# Changing a minibinder against a Staphylococcus ketopantoate reductase family protein

Target sequence: MLIYGAGVQGQFLAHALNTKDNDITMFARGKTLEHLNQKGLKLQHSLQRKTTNEHITTISTLSEHDIYDVIFVTMKYSDFYNVVPTLAQNKSENIIFIGNNMNPKLLQSTLTQQSNHLKHITFGFLMTGGSREASHTNILRFNAGELKVGNMHGEITFSDKLNSIF

Starting binder sequence: DDDDDDDDRLLRRADRLLRRHPDEQDDFSDFVEFVRRFRRRVSDDDPDDRRQLRRYIRFLRQYLRYIERRLRRQ

In silico complex, binder last:
């Protein structure tokens, strides 16, 4: 699984999916990439009053041939269209956009039209908040966290795998 | 109803914070808009939707308090 984005949402999702049954990779660049490589994925879970620190595999580029069983796009929704060309050229088939998308039909059609390969596009929302600090990321979540997933047609892809984690 | 009035007040409080701090709260802005969209779609006859709305409103309140506390420390 690839987490495409290393903000608050991406860091928590990587933590939640980082189990012995899953191979999790994060896309990160710049200072965030350096921090993850040097310090690991360090989260302060505010309501749970605990800290976790985990090793996470990182990449700074997503090539056409880097195939993942699913890509979670965790950037803010205003940036989704900026990553469409990269996602379209990449051969991975299952794409889940995390966040409040004001026009999911347009995003779906734009990605589909640019892709030479079949894409299964799903939309989700992660009920997680927080802030990035210099040494760690603060996470606000209820219980183990909550991810709601659906598509434009009401179908849920990968929901059983996600339910086993949340 | 009384919940609707309380929810409106909470959303207005969130809007005021976002106007004062437009550049720092993108994830929070996304969540506020998600709650608005969900609230518009909730059926009065579906108790699961109503329960889910209460969970989102409760989380929004905690999230807003978290941001307000964080901003005071700055």
């Amino acid at each position: 699984m690839l987490i495409y984005g290393a903000g608050v949402q991406g860091q928590f999702l990587a933590h939640a999916l980082n189990t012995k049954d899953n191979d999790i990779t994060m896309f990160a660049r710049g200072k965030t990439l350096e921090h993850l490589n040097q310090k690991g994925l360090k989260l302060q879970h505010s309501l749970q009053r605990k800290t976790t620190n985990e090793h996470i595999t990182t990449i700074s580029t997503l090539s056409e041939h880097d195939i993942y069983d699913v890509i979670f796009v965790t950037m803010k929704y205003s940036d989704f269209y900026n990553v469409v060309p990269t996602l379209a050229q990449n051969k991975s088939e299952n794409i889940i956009f995390i966040g409040n998308n004001m026009n999911p039909k347009l995003l779906q059609s734009t990605l589909t039209q640019q892709s030479n390969h079949l894409k299964h596009i799903t939309f989700g929302f992660l009920m997680t908040g927080g802030s990035r600090e210099a040494s760690h990321t603060n996470i606000l979540r209820f219980n183990a966290g909550e991810l709601k997933v659906g598509n434009m047609h009401g179908e849920i892809t990968f929901s059983d795998k996600l339910n086993s984690i949340f | 109803d009384d919940d609707d009035d309380d929810d409106d007040r909470l959303l207005r409080r969130a809007d005021r914070l976002l106007r004062r701090h437009p550049d720092e709260q993108d994830d929070f802005s996304d969540f506020v808009e998600f709650v608005r969209r969900f609230r518009r779609r909730v059926s009065d006859d579906d108790p699961d939707d109503r329960r889910q709305l209460r969970r989102y409103i409760r989380f929004l309140r905690q999230y807003l308090r978290y941001i307000e506390r964080r901003l005071r420390r700055q």

Every structure and binding effect described here is computed, and none is measured.

## The aromatic side chains of helices 2 and 3

Are the binder changes F31Y and F59Y expected to increase affinity for the target? No, a large decrease is expected against the starting design, which remains the baseline. On the binder, F31 in helix 2 rests against target F125 and M127, while F59 in helix 3 sits among target M127, T128, L140, R141 and F142. The variant cannot be placed reliably on the target. Each change adds a hydroxyl that may be hard to accommodate, but their effects cannot be separated here.

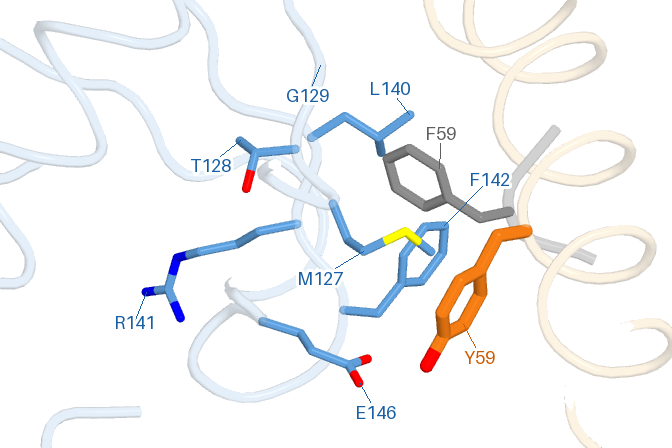
F59Y is shown near target M127, L140 and F142, with the old side chain gray, the new one orange and target residues blue. Dashes in these pictures mark polar contacts in a single prediction; a bond that most other predictions lack is treated as absent in the text.

Could you say whether F34Y, Q52E, Y63Q and Y66F together favor binding? They are predicted to be unfavorable, so the baseline stands. Binder F34 contacts target N100 and F125, and Y63 covers target G129 and L140. Binder Q52 hydrogen-bonds to target E146, as Y66 does to target S131 and N138. No dependable complex emerges for the variant. Losing the ring at 63 or putting an acid near target E146 could hurt, though neither is tested alone.

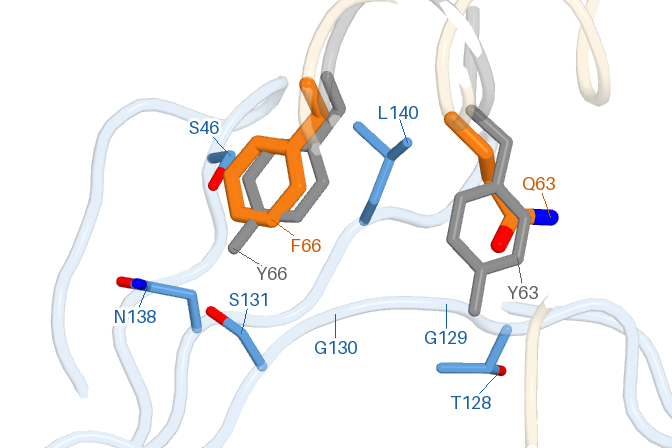
Y66F and Y63Q appear beside target G129, G130, S131, N138 and L140.

Would Y63E strengthen the binder's grip? No, the predicted grip is far weaker, and the change is dropped. Target G129 has no side chain, which lets a flat ring lie close to the backbone while also touching target L140. Glutamate probably fails to replace that broad contact, although its own position is uncertain.

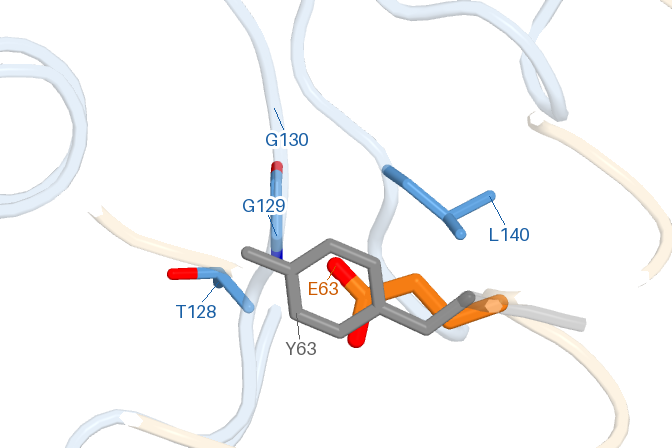
Y63E is drawn with target T128, G129, G130 and L140.

Is affinity expected to rise with E33R and F59G? No, it is expected to fall sharply, and neither change is kept. Binder E33 only grazes target N100, whereas F59 is surrounded by target residues. Glycine removes that whole side chain, making it the likelier cause, but there is no trustworthy bound structure to confirm this.

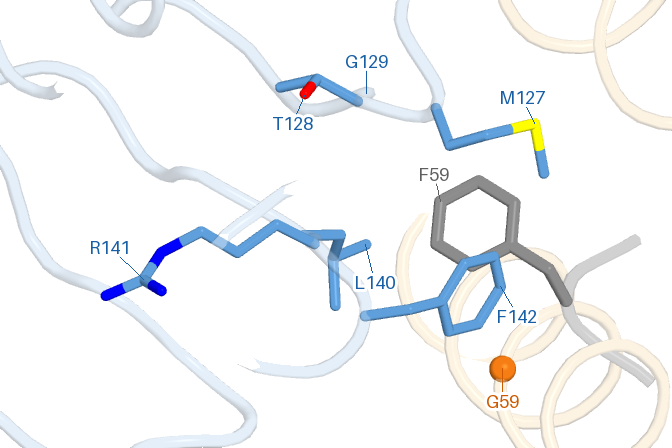
F59G is shown among target M127, T128, L140 and F142.

Do D27E and Y63L favor binding? No, the pair is predicted to be strongly unfavorable and is discarded. Binder D27 lies at the fringe, just reaching target V8 and Q9. Leucine keeps position 63 hydrophobic, yet the variant finds no clear binding position. This suggests that target G129 and L140 need a ring's shape too, though D27E may contribute.

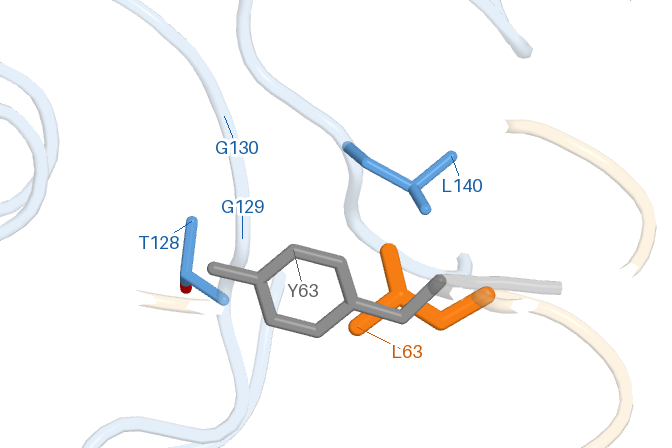
Y63L appears next to target G129, G130 and L140.

Would D30Y with F59K tighten the grip? No, the modelled grip weakens greatly, leaving the baseline in place. Binder D30 lies against target Y77, and tyrosine adds considerable bulk there. Lysine at 59 brings a charge toward the nonpolar side chains of target M127, L140 and F142. Either could disturb the fit, and the new contacts are unresolved.

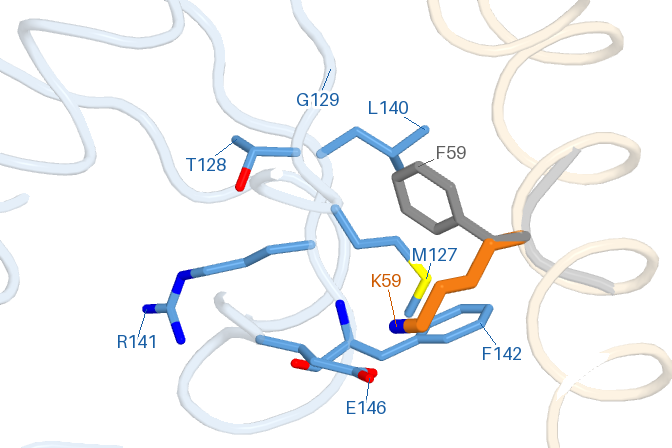
F59K is laid onto the earlier design's pose beside target M127, L140 and F142.

## Helix 2 near target Y77, N100 and F125

Is D30N expected to increase affinity? No, a decrease is expected, so aspartate stays. Asparagine is about the same size and could in principle still touch target Y77, but the variant has no reliable placement. The lost negative charge may matter, though the contacts do not explain the result.

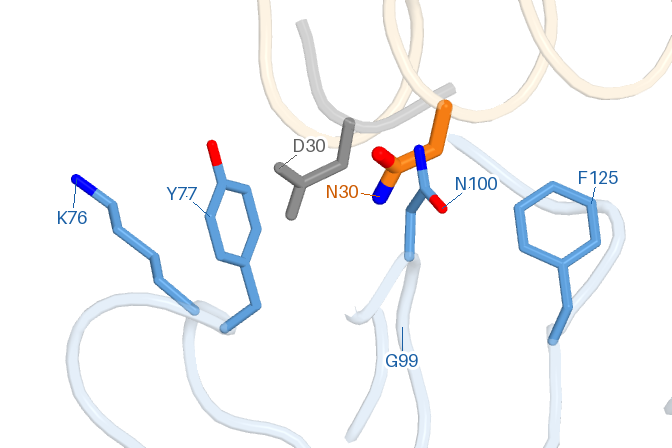
D30N is shown with target K76, Y77 and N100.

Is F34Y a favorable change for binding? Yes, it is predicted to be favorable, and this variant becomes the baseline. Tyrosine keeps phenylalanine's contacts with target N100 and F125, while elsewhere binder D30 loses its contact with target Y77. A hydroxyl may suit this partly polar spot, but no new hydrogen bond from it accounts for the gain.

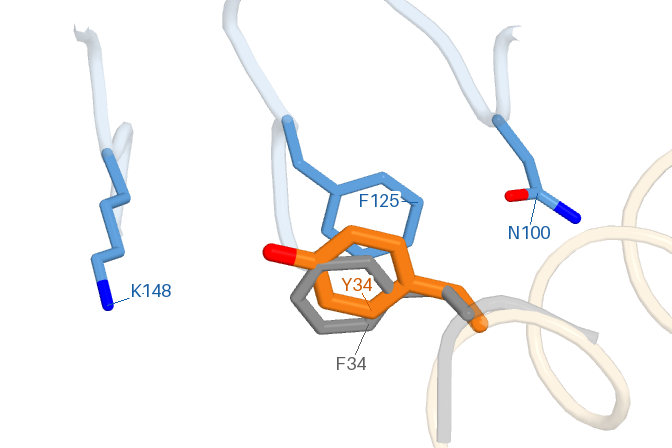
F34Y is drawn beside target N100, F125 and K148.

## Helix 3 along the target's strands

Would D27E and Y63E strengthen the grip of this baseline? No, the computed grip is much weaker, and both are dropped. Binder D27 now only brushes target V8, while Y63 still covers target G129 and L140. The variant's placement is uncertain, but Y63E alone has a similar effect on the starting design, so it probably suffices here.

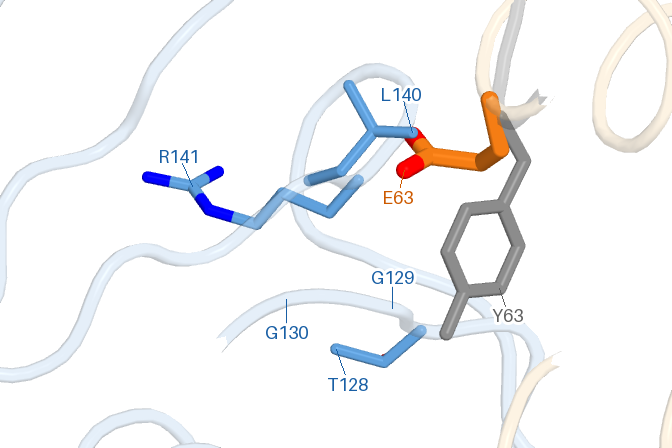
Y63E is overlaid on the earlier design's pose near target G129, G130 and L140.

Should R70L raise affinity? No, little change is expected, and arginine is retained. In this baseline, binder R70 rests against target S131, whereas leucine hardly reaches target S131 or E133. Giving up that contact with so little effect suggests that position 70 is peripheral.

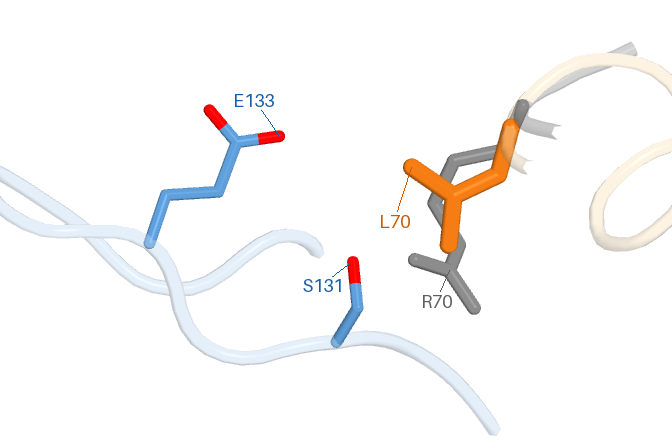
R70L appears with target S131 and E133.

Could you say whether F59Y alone is favorable? It is predicted to be highly unfavorable, so phenylalanine stays. One added hydroxyl turns a ring seated among target M127, T128, L140, R141 and F142 into one with no dependable placement. The site probably lacks either room or a hydrogen-bond partner for that oxygen. The same substitution is favored at binder position 34, which shows how much the surroundings matter.

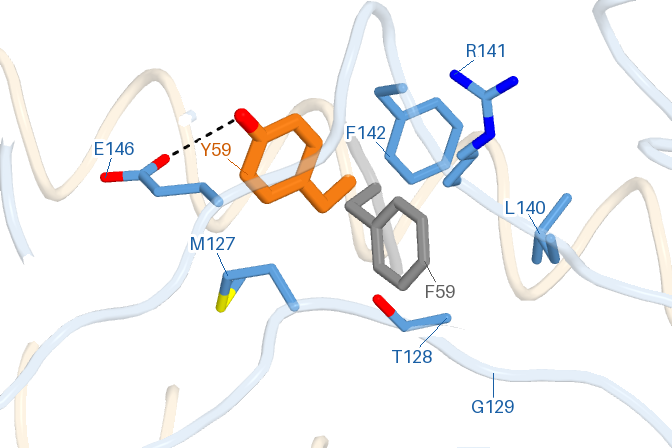
F59Y is shown among target M127, T128, L140, R141 and F142.

Would F59R, Y63H, Y66K and R70H improve the grip? No, it is predicted to weaken greatly, and the baseline holds. Binder F59, Y63 and Y66 form a row of rings that all touch target L140, with binder R70 beyond them at target S131. Charged or more polar replacements plausibly break up this row, although the variant yields no reliable complex to inspect.

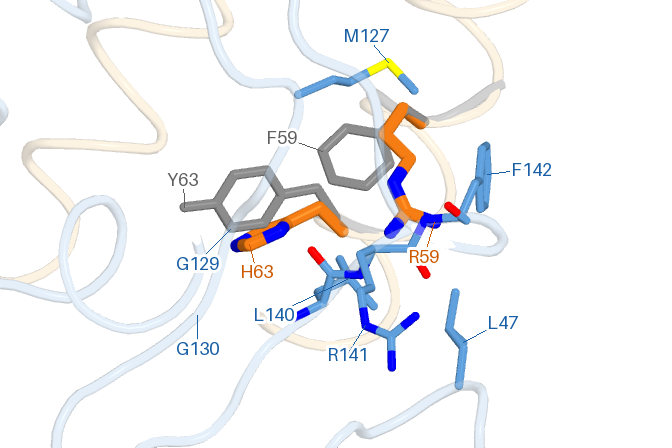
F59R and Y63H are laid onto the earlier design's pose near target M127, G129, L140 and F142.

Are D30S, F59V, Q62R and Y66H expected to increase affinity? No, a large decrease is expected, and none is kept. In the baseline, binder D30 shares a backbone hydrogen bond with target N100, Q62 touches target F142, and Y66 hydrogen-bonds to target S131 and N138. Their replacements cannot be located with confidence. Valine may be too short to fill the site at 59, but any of the four changes could contribute.

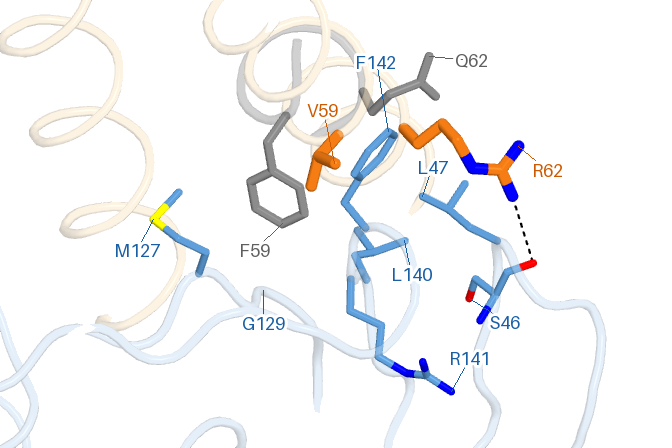
F59V and Q62R are drawn with target L47, M127, L140 and F142.

Does Q52N with F59K favor binding? No, the prediction is strongly unfavorable, so both are discarded. Asparagine shortens the side chain that hydrogen-bonds to target E146, and lysine again puts a charge where a nonpolar ring sits. The bound arrangement is uncertain, but the other variants at 59 point to lysine as the main cost.

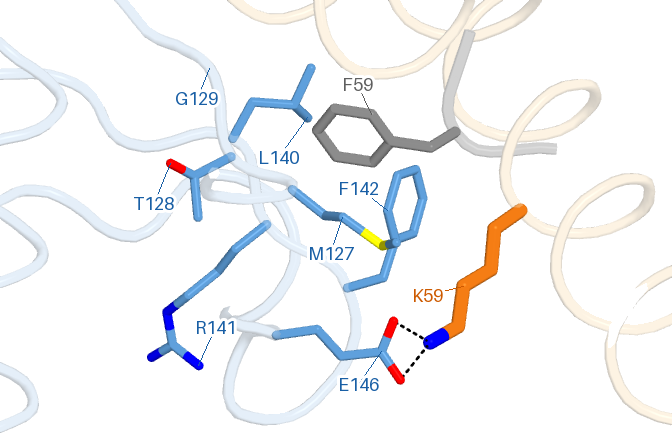
F59K appears beside target M127, L140, F142 and E146.

## Both helices, facing target F125 through K148

Would R58V strengthen the grip? No, predicted binding stays roughly where it is, and the baseline keeps arginine. Both side chains lean on target F142. Arginine probably makes this contact through its hydrocarbon portion, which valine can replace without a charge.

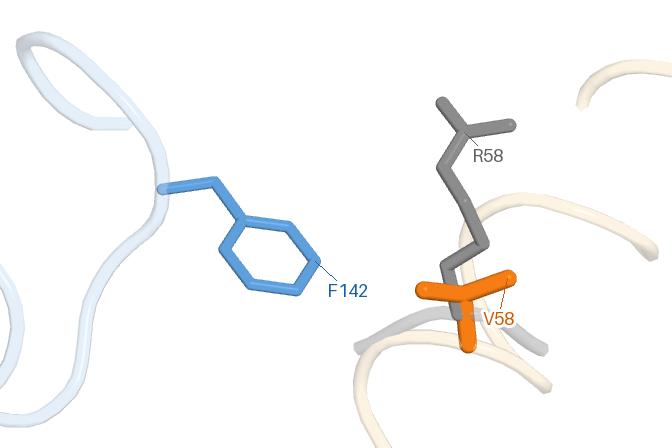
R58V is shown against target F142.

Is higher affinity expected from F31I, R55F, Y56E and R58W? No, lower affinity is expected, and the variant is set aside. Binder I31 still touches target F125 and M127, E56 still meets target M127, and W58 still meets target F142. Binder F55, however, trades a salt bridge to target E146 for packing against target F142 and E146.

Unchanged binder residues also shift: Y34 exchanges target N100 for M127, R37 loses its hydrogen bond to the backbone of target N101, and F59 loses target F142. The lost charge pair and these wider disturbances may together explain the decline.

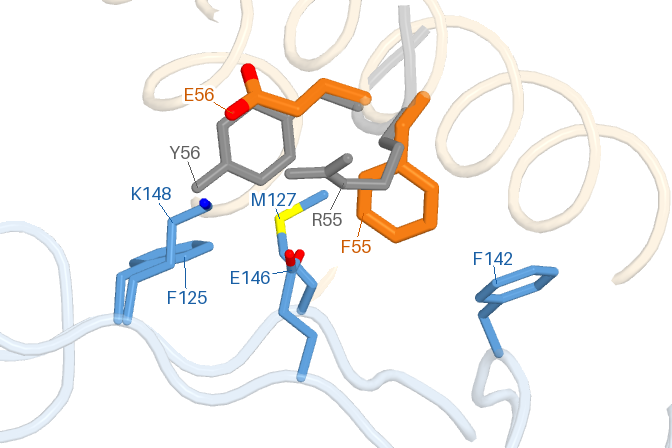
R55F and Y56E are drawn with target M127, F142 and E146.

Are Y34I and F59K favorable together? No, they are predicted to be very unfavorable, and the baseline is unchanged. The pair removes one ring from target N100 and F125 and another from the site between target M127 and F142. No convincing complex results, as with every variant carrying F59K, so little can be learned about isoleucine at 34.

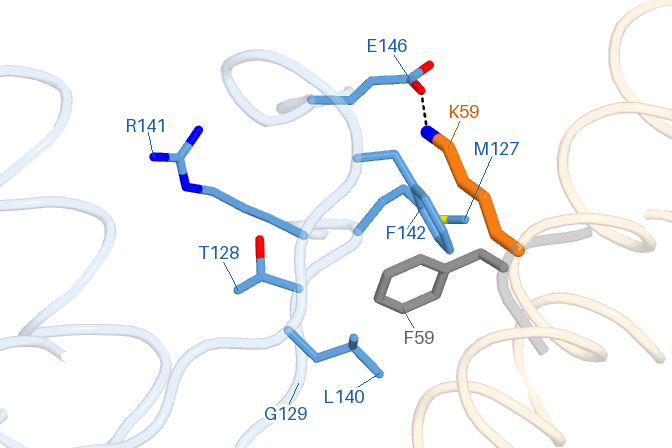
F59K is shown near target M127, T128, L140 and F142.

Would F31H and Y66F strengthen the grip? Yes, the modelled grip is stronger, and both join Y34 in the new baseline. Binder H31 keeps the contact with target F125, gives up target M127, and hydrogen-bonds to the backbone of target L126 and T128. Histidine's ring nitrogens plausibly suit the polar backbone there.

Binder F66 loses tyrosine's hydrogen bonds to target S131 and N138 but lies against both, along with target G130 and L140. Elsewhere, binder F59 loses contact with target R141. The hydroxyl at 66 seems dispensable in this combination, though neither change can take sole credit.

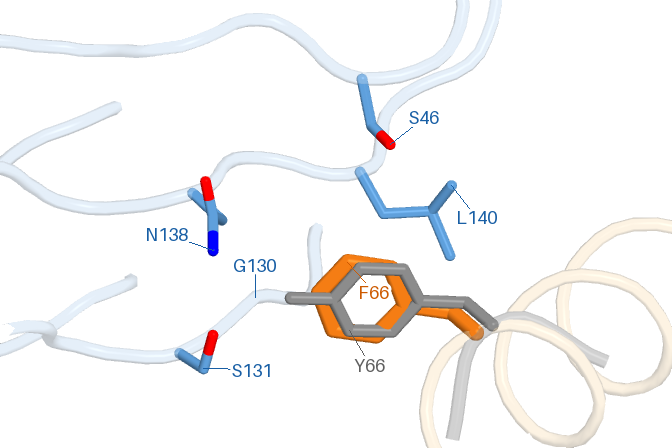
Y66F appears beside target G130, S131, N138 and L140.

Are Y34F, Q52E, R55H and Q62L expected to increase affinity? Yes, an increase is expected, and all four are carried forward. Binder Q52 by now only skims target E146, whereas E52 forms a salt bridge with target K148. Binder H55 replaces arginine's salt bridge to target E146 with a hydrogen bond and nestles against target M127, F142 and E146. Binder L62 keeps the contact with target F142, and the restored F34 touches target F125 but no longer N100.

The new contacts at 52 and 55 offer a plausible explanation, without isolating either change. Q52E and Y66F also appear in the unfavorable variant containing Y63Q, so a combination's outcome need not hold for each member.

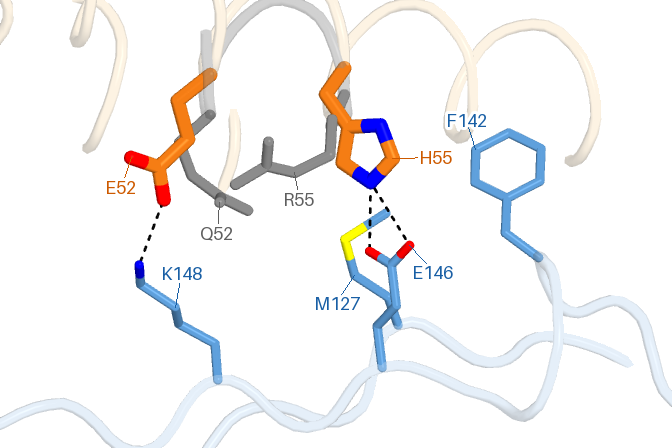
R55H and Q52E are shown with target M127, F142, E146 and K148.

## The whole interface

This last variant is the best overall and is predicted to bind far better than the start. It differs by F31H, Q52E, R55H, Q62L and Y66F, and its interface is modelled with confidence.

Final binder sequence: DDDDDDDDRLLRRADRLLRRHPDEQDDFSDHVEFVRRFRRRVSDDDPDDRRELRHYIRFLRLYLRFIERRLRRQ

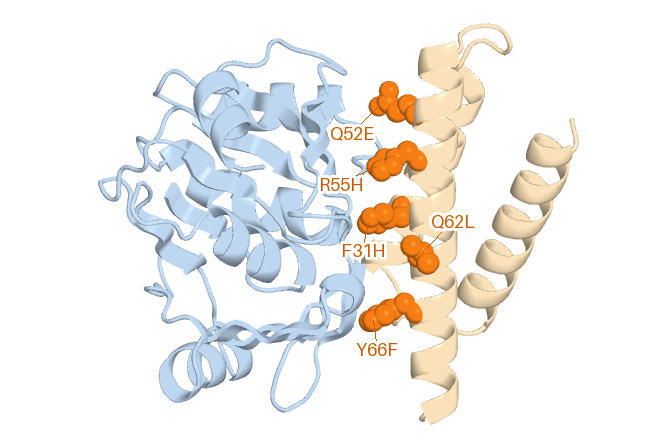
The final complex shows the target in pale blue and the binder in pale orange, with side chains that differ from the start as orange spheres.

Above all, the predictions favor keeping two rings on binder helix 3: F59 among target M127, T128, L140 and F142, and Y63 over target G129 and L140. Binder F66 extends this row toward target G130, S131 and N138. In the other direction, the favored combination pairs an acid at 52 with target K148, histidine at 55 with target E146, and leucine at 62 with target F142. Binder positions 58 and 70 each tolerate the nonpolar replacement tried.

On helix 2, the predictions favor rings at 31 and 34 against target F125. Histidine serves at 31, although its backbone hydrogen bonds are absent from the final model, and both phenylalanine and tyrosine are accepted at 34. Binder D26 pairs with target K76, and binder R37 hydrogen-bonds to target N100 and N101, but no variant tests their importance.

The changes to avoid on their own evidence are a hydroxyl on F59, an acid in place of Y63, and asparagine in place of D30. More broadly, every variant that replaces F59 or Y63 is predicted to bind worse, whether the new side chain is charged, polar or a smaller nonpolar one.